# Substitutions in an antibody Fv designed against an acyl carrier protein

The target was an acyl carrier protein from Bdellovibrionota.

Target sequence: MVQEELISKINVTLSEEFELPIEKLTSEAHLVDDLGLDSLDAVDMLVHIEDELGMKLDVEKVQHARTLGDIYKLIGEVSSDSN

Starting Fv, numbered sequentially along each chain: VH: QVQLVQSGAEVKKPGSSVKVSCKASGYTFTSYRMHWVRQAPGQGLEWIGYILLVLDTIEYNQKFKDKATITADESTNTAYMELSSLRSEDTAVYYCARLGGRSAYWGQGTLVTVSS VL: DIQMTQSPSTLSASVGDRVTITCSASSSVKFLHWYQQKPGKAPKLLIYTASRLASGVPARFSGSGSGTEFTLTISSLQPDDFATYYCHQSSRHSQTFGQGTKVEVK

Modelled complex:
Amino acid sequence: MVQEELISKINVTLSEEFELPIEKLTSEAHLVDDLGLDSLDAVDMLVHIEDELGMKLDVEKVQHARTLGDIYKLIGEVSSDSN
Amino acid sequence: QVQLVQSGAEVKKPGSSVKVSCKASGYTFTSYRMHWVRQAPGQGLEWIGYILLVLDTIEYNQKFKDKATITADESTNTAYMELSSLRSEDTAVYYCARLGGRSAYWGQGTLVTVSS
Amino acid sequence: DIQMTQSPSTLSASVGDRVTITCSASSSVKFLHWYQQKPGKAPKLLIYTASRLASGVPARFSGSGSGTEFTLTISSLQPDDFATYYCHQSSRHSQTFGQGTKVEVK
């Protein structure tokens, strides 16, 4: 799965499950300050992304992410390893 | 103010086809799955499938794979579902819906009646 | 294919009663939702992700459960609550509704 496809699937997941405008979903967006996602949202985000991509993620790494770009990097790492 | 507005009721003969439309407004049409769900009279809800334009993806419930064809027109923000080879068992209200997360948005439903 | 079975299929109740509806899945479910539907109307979301109350839904509605067993509870039934209720499981590849539970006046 190419990086752009991963990003698109993550962004669709966030738009659908958290009602976030697609135009706010950038690598620089701060999960809390820009997107309004709290710690419960982080866990929900993890479960929904795992479902969309068919992979497992480390919950602790997701909870330490500060920006959406951090999420993209984390998922790119897991996708490369699990191939 | 998400709105899903469907085409009007249809009365059809067995063996014919019908195309139901669903015009979306109030959100970025290409970025959300548009689902189709039917409900036969006095029966429960059955999922038919969805279309997701940003990922160029269409998924069908296996039961409806040879019955329904889902398409969309991005320029008009309209999803379509065509039913072929209609039978009396296809008489139902057909809904379009944007499902997922904290909210669900449903069209008003389109009654398709198949009778001789 | 996940099968969703609701119990009971029909329930007779009076205003003020505590109402409990169950939903059993043939295999583990990640996302379970509850809908209310009145005749001639589209379904209305009540509970998402097993236990979270949708916007504008009265606090007398609650949901619980995980895995294969889920419950919708109405703590004190109101006249507006006579309707049919559906559980709904969702995933990227599958959407499945229970057969419905009709809550009707006793």

All structures and effects on binding described here came from computation, not experiment.

## CDR-H1 and the VL contacts

Step 1 combined VH S31I, VH R33G and VL R92F, and predicted binding was greatly reduced. No reliable pose was obtained. VH R33 had formed salt bridges with target E16 and E52, while VL R92 had hydrogen-bonded to D51 and E52; VH S31 had only grazed the surface. Removing arginines from this acidic face was a plausible cause, although no substitution was isolated.

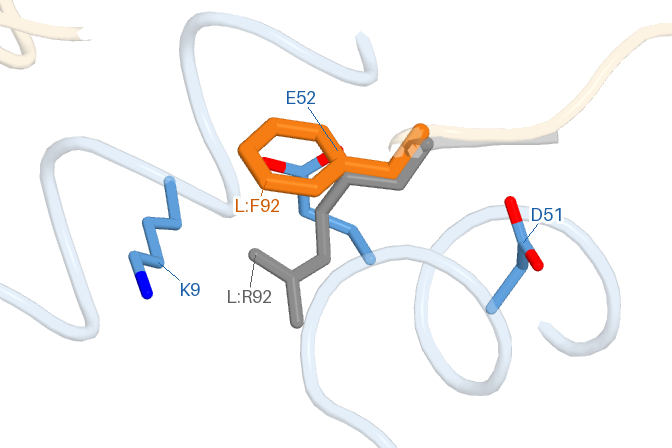
VL R92F overlaid on the parent pose near target K9, D51 and E52, with the old side chain gray, the new one orange and target residues blue. Here and below, any dashes link polar atoms that lie close in one sampled model; the text follows the consensus of the predictions, so the two can differ.

In step 2, VL K30L, in CDR-L1, was predicted to bind better. Lysine had packed against target D51 and formed a salt bridge with it; leucine kept only the packing. An exposed salt bridge can contribute little because water competes for both charges, which may explain why this one was dispensable. The variant became the parent sequence.

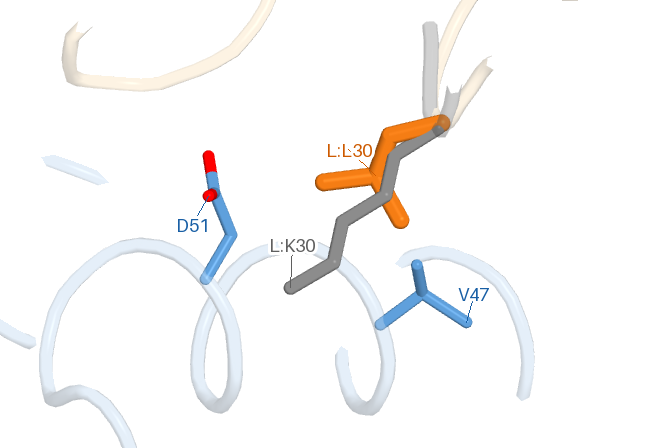
VL K30L beside target V47 and D51.

## The VH loops and their VL neighbors

The step 3 variant, VH R33D, L52F and R102Y, ranked far worse and could not be placed with confidence. Aspartate put a negative charge where VH R33 had paired with target E16 and E52. Tyrosine could not reproduce the salt bridge from VH R102 to target D41, and phenylalanine added bulk where VH L52 had met target V12. Any of these could have contributed.

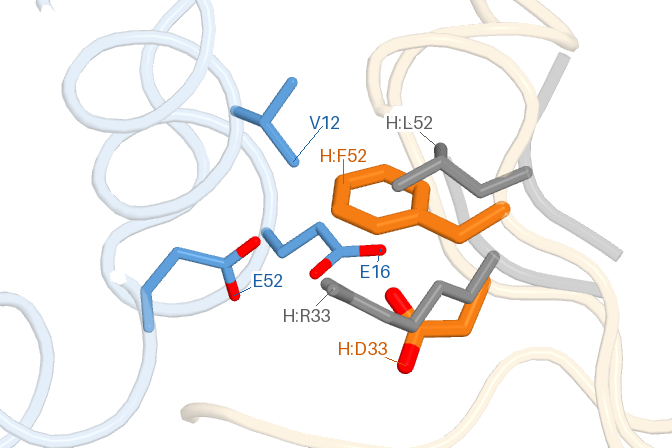
VH R33D and L52F overlaid on the parent pose, with target V12, E16 and E52.

Step 4 introduced VH L52I, VH R102N and VL F31W, which together were expected to reduce affinity sharply. The pose was uncertain. Isoleucine was a conservative replacement next to target V12, but asparagine lacked the reach and charge with which VH R102 had engaged target F18 and D41. Tryptophan also enlarged a ring that already lay against target V47, H48 and D51.

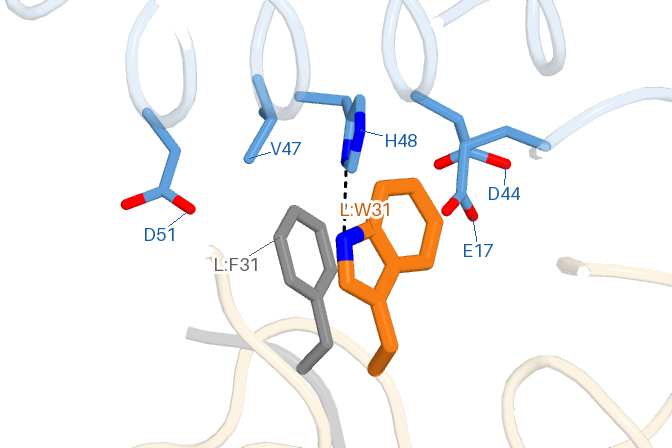
VL F31W among target E17, D44, V47, H48 and D51.

VH R102S alone, in step 5, was predicted to bind much worse, with no dependable pose. This CDR-H3 arginine had both packed against target F18 and paired with D41, and a short, neutral serine was suited to neither role. The result suggested that losing R102 could have been enough to account for steps 3 and 4.

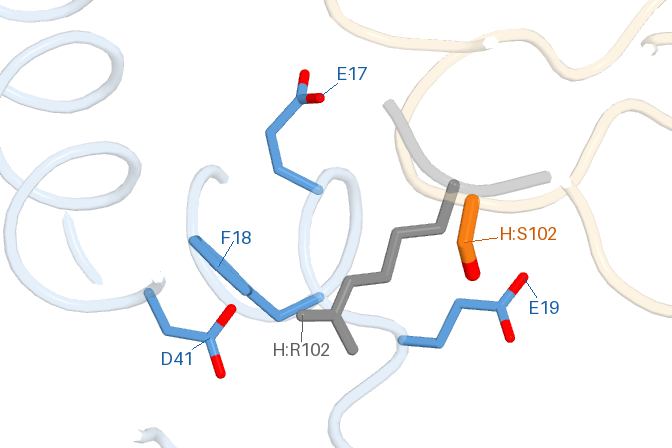
VH R102S overlaid on the parent pose near target E17, F18, E19 and D41.

With VH Y105D, VL L30I and VL F31L in step 6, predicted binding fell steeply. The complex was not confidently modelled. VH Y105 had made only light contact with target E19, but aspartate there risked charge repulsion. The VL substitutions altered the branching next to target D51 and removed the aromatic ring from V47 and H48. Their separate effects were unresolved.

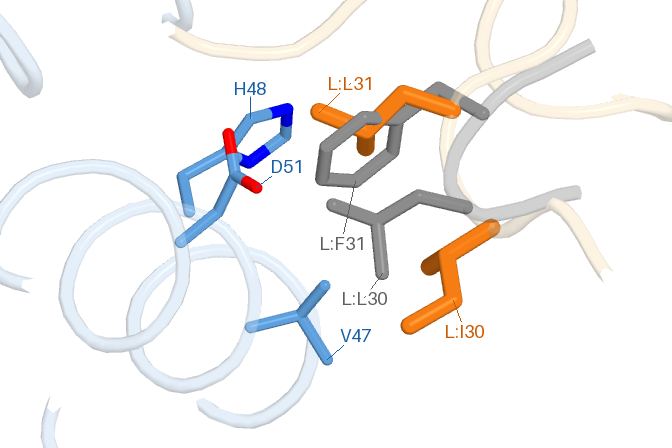
VL F31L and L30I beside target V47, H48 and D51.

Step 7 joined VH G100S with VL L30Q and L53R and ranked far below the parent sequence. No convincing pose emerged. VH G100 had brushed target E16 and E17, VL L30 had packed on D51, and VL L53 had made no consistent contact. Adding a side chain to the glycine or making VL position 30 polar may have disturbed the fit.

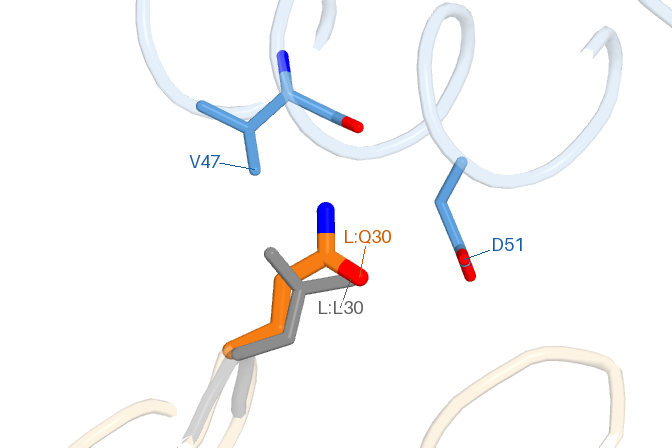
VL L30Q overlaid on the parent pose, with target V47 and D51.

The pair VH R98H and R102L, in step 8, was expected to hurt binding severely and left the pose undetermined. VH R98 had lain only marginally against target E19 in the parent sequence. Leucine at VH 102 could in principle pack on target F18 but could not pair with D41. The outcome agreed with step 5 and said little about R98 itself.

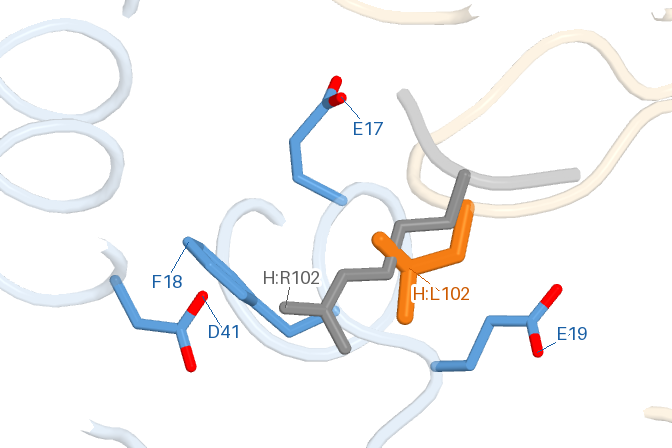
VH R102L overlaid on the parent pose near target E17, F18, E19 and D41.

In step 9, VH G100R was predicted to bind far worse. It gave no reliable pose, even though it added positive charge near target E16 and E17, which the glycine had scarcely touched. Given that serine here had also accompanied a large decline, the position may have needed glycine's small size or backbone freedom. The parent sequence still carried only VL K30L.

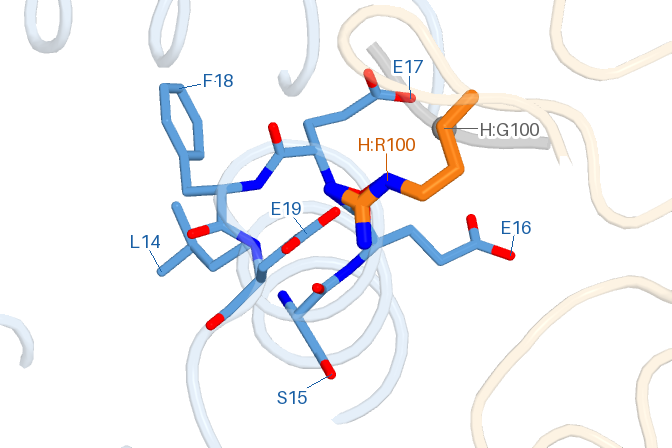
VH G100R alongside target L14, S15, E16, E17, F18 and E19.

## CDR-H1, CDR-H3 and adjacent VL positions

Step 10 paired VH S31W with VH G101S, and predicted binding was improved. Whereas serine at VH 31 had only skimmed target V12 and E16, tryptophan packed against N11, V12 and I22 and hydrogen-bonded to S15. Its indole ring, largely nonpolar but able to donate a hydrogen bond, suited this mixed surface. VH S101 kept glycine's backbone hydrogen bond to target E17 and added one through its hydroxyl. VH T28 also gained packing on target I22. Both substitutions entered the parent sequence, with their individual shares unknown.

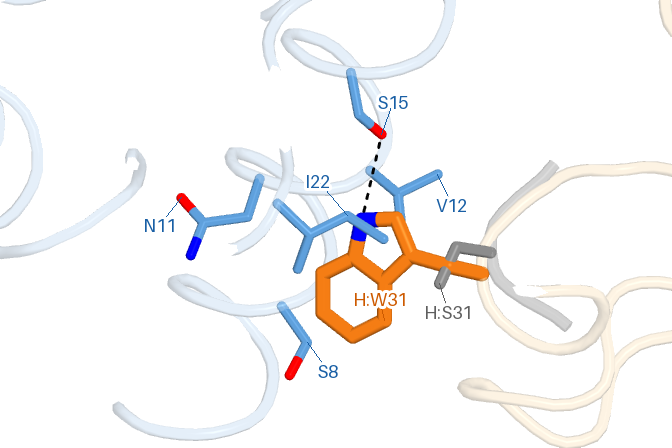
VH S31W against target S8, N11, V12, S15 and I22.

VL A54Q, in step 11, left predicted binding essentially unchanged. Neither alanine nor glutamine at this CDR-L2 position made a persistent contact with the target, consistent with a neutral effect. The parent sequence was retained.

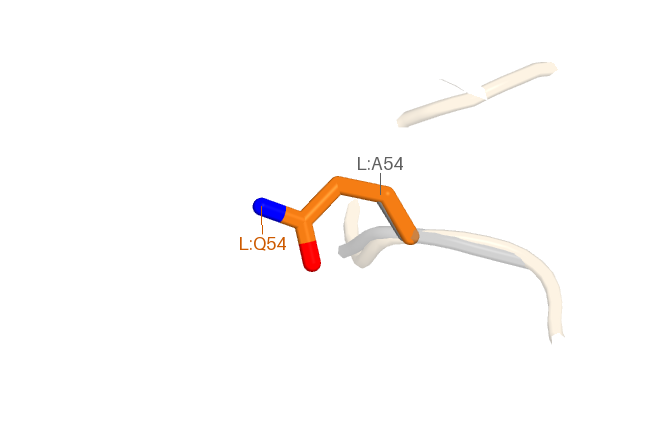
VL A54Q, with no target residue near enough to be drawn.

The step 12 combination, VH S101M and VL F31N, ranked worse. Methionine kept the backbone hydrogen bond to target E17 and packed against E17, F18, D44 and H48, but lost the hydroxyl's bond. Asparagine barely reached target V47 and H48, on which VL F31 had rested. Elsewhere, VL L30 gained packing on target V47, while VH L52 and S103 lost theirs on V12 and E19, respectively. The new packing apparently did not offset the losses.

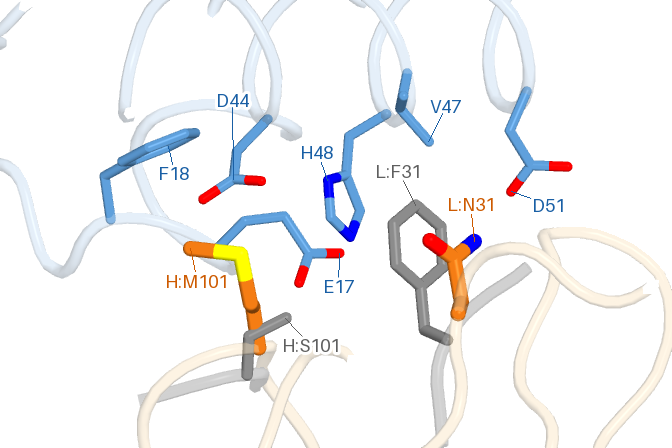
VH S101M and VL F31N among target E17, F18, D44, V47, H48 and D51.

In step 13, VH Y32A with VH S101A was expected to reduce affinity greatly. No pose could be assigned with confidence. The alanines removed both the ring that had packed against target S15 and E16 and the hydroxyl that had bonded to E17, so either loss could have been responsible.

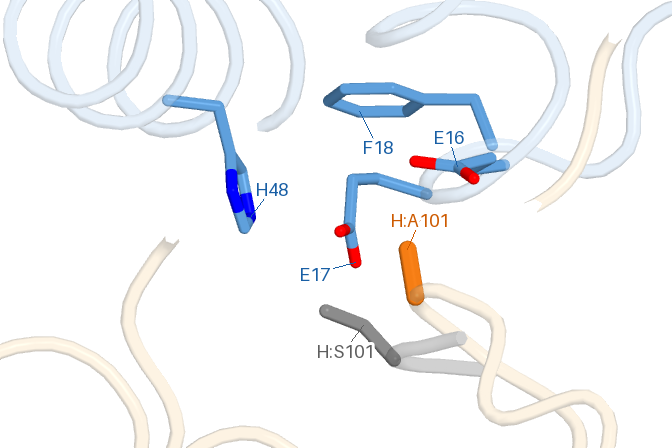
VH S101A overlaid on the parent pose near target E16, E17, F18 and H48.

Step 14 made the single reversion VH S101G, which was predicted to bind much worse. The pose was again unreliable. This showed that serine mattered in the presence of VH W31, probably through its side-chain hydrogen bond to target E17. Glycine had nevertheless supported a pose before step 10, so the effect appeared to depend on context in a way the contacts did not explain.

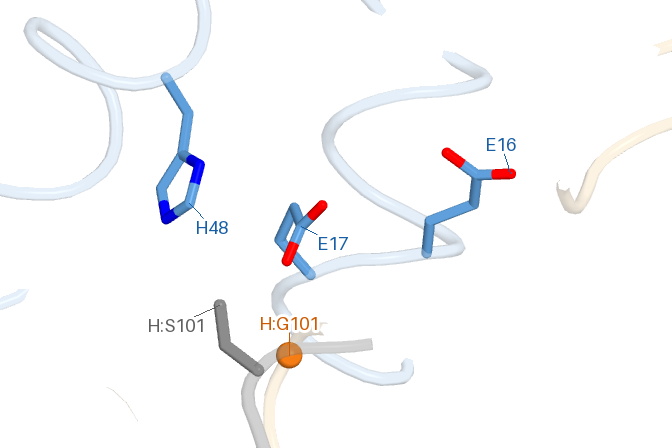
VH S101G overlaid on the parent pose, with target E16, E17 and H48.

## CDR-H2 and CDR-L2

Step 15 combined VH L52I, VH T57S and VL A54Q and was expected to enhance affinity. VH I52 packed on target V12, as leucine had, and the other substituted positions had no steady target contact before or after. Nearby VH L55 gained packing on target S8 and V12, suggesting that CDR-H2 had settled more closely against the helix. Because VL A54Q had been neutral alone, the VH pair was the likelier source, although neither member was isolated. All three were kept.

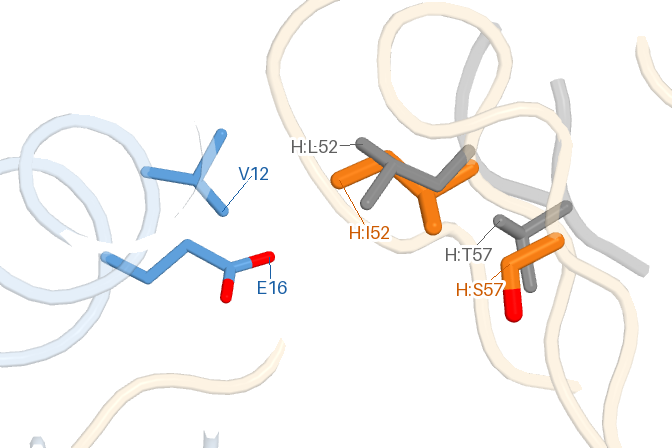
VH L52I and T57S near target V12 and E16.

## The Fv and its binding site

The best design overall carried VH S31W, L52I, T57S and G101S with VL K30L and A54Q. It ranked far better than the starting Fv, and its interface was predicted with confidence.

Final sequence: VH: QVQLVQSGAEVKKPGSSVKVSCKASGYTFTWYRMHWVRQAPGQGLEWIGYIILVLDSIEYNQKFKDKATITADESTNTAYMELSSLRSEDTAVYYCARLGSRSAYWGQGTLVTVSS VL: DIQMTQSPSTLSASVGDRVTITCSASSSVLFLHWYQQKPGKAPKLLIYTASRLQSGVPARFSGSGSGTEFTLTISSLQPDDFATYYCHQSSRHSQTFGQGTKVEVK

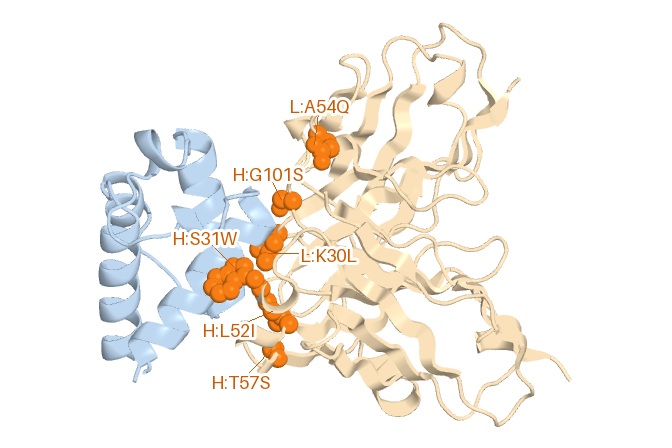
The whole final complex, with the target pale blue, the Fv pale orange and side chains that differ from the start as orange spheres.

The predictions favored a binder that met this mostly helical, acidic surface with well-placed arginines. The clearest case was VH R102, spanning target F18 and D41. Other arginines held target E16 and E52 (VH R33), E19 (VH R98), D41 and D44 (VL R52), and D51 and E52 (VL R92), although none of these was tested alone. Target E17 favored a small hydrogen-bond donor, VH S101, next to a glycine at VH 100.

The less charged patches favored aromatic and aliphatic side chains: VH W31 over target N11, V12, S15 and I22; VH Y32 on S15 and E16; VH I52 and L55 around V12; and VL F31 on V47 and H48.

The predictions argued against replacing VH R102, removing the hydroxyl of VH S101 alongside W31, or enlarging VH G100. More tentatively, they disfavored new acidic residues facing the target's carboxylates and the loss of interface aromatic rings. Positive charge was not favored everywhere: arginine at VH 100 was predicted to hurt binding, and at VL 30 leucine ranked above a salt-bridging lysine.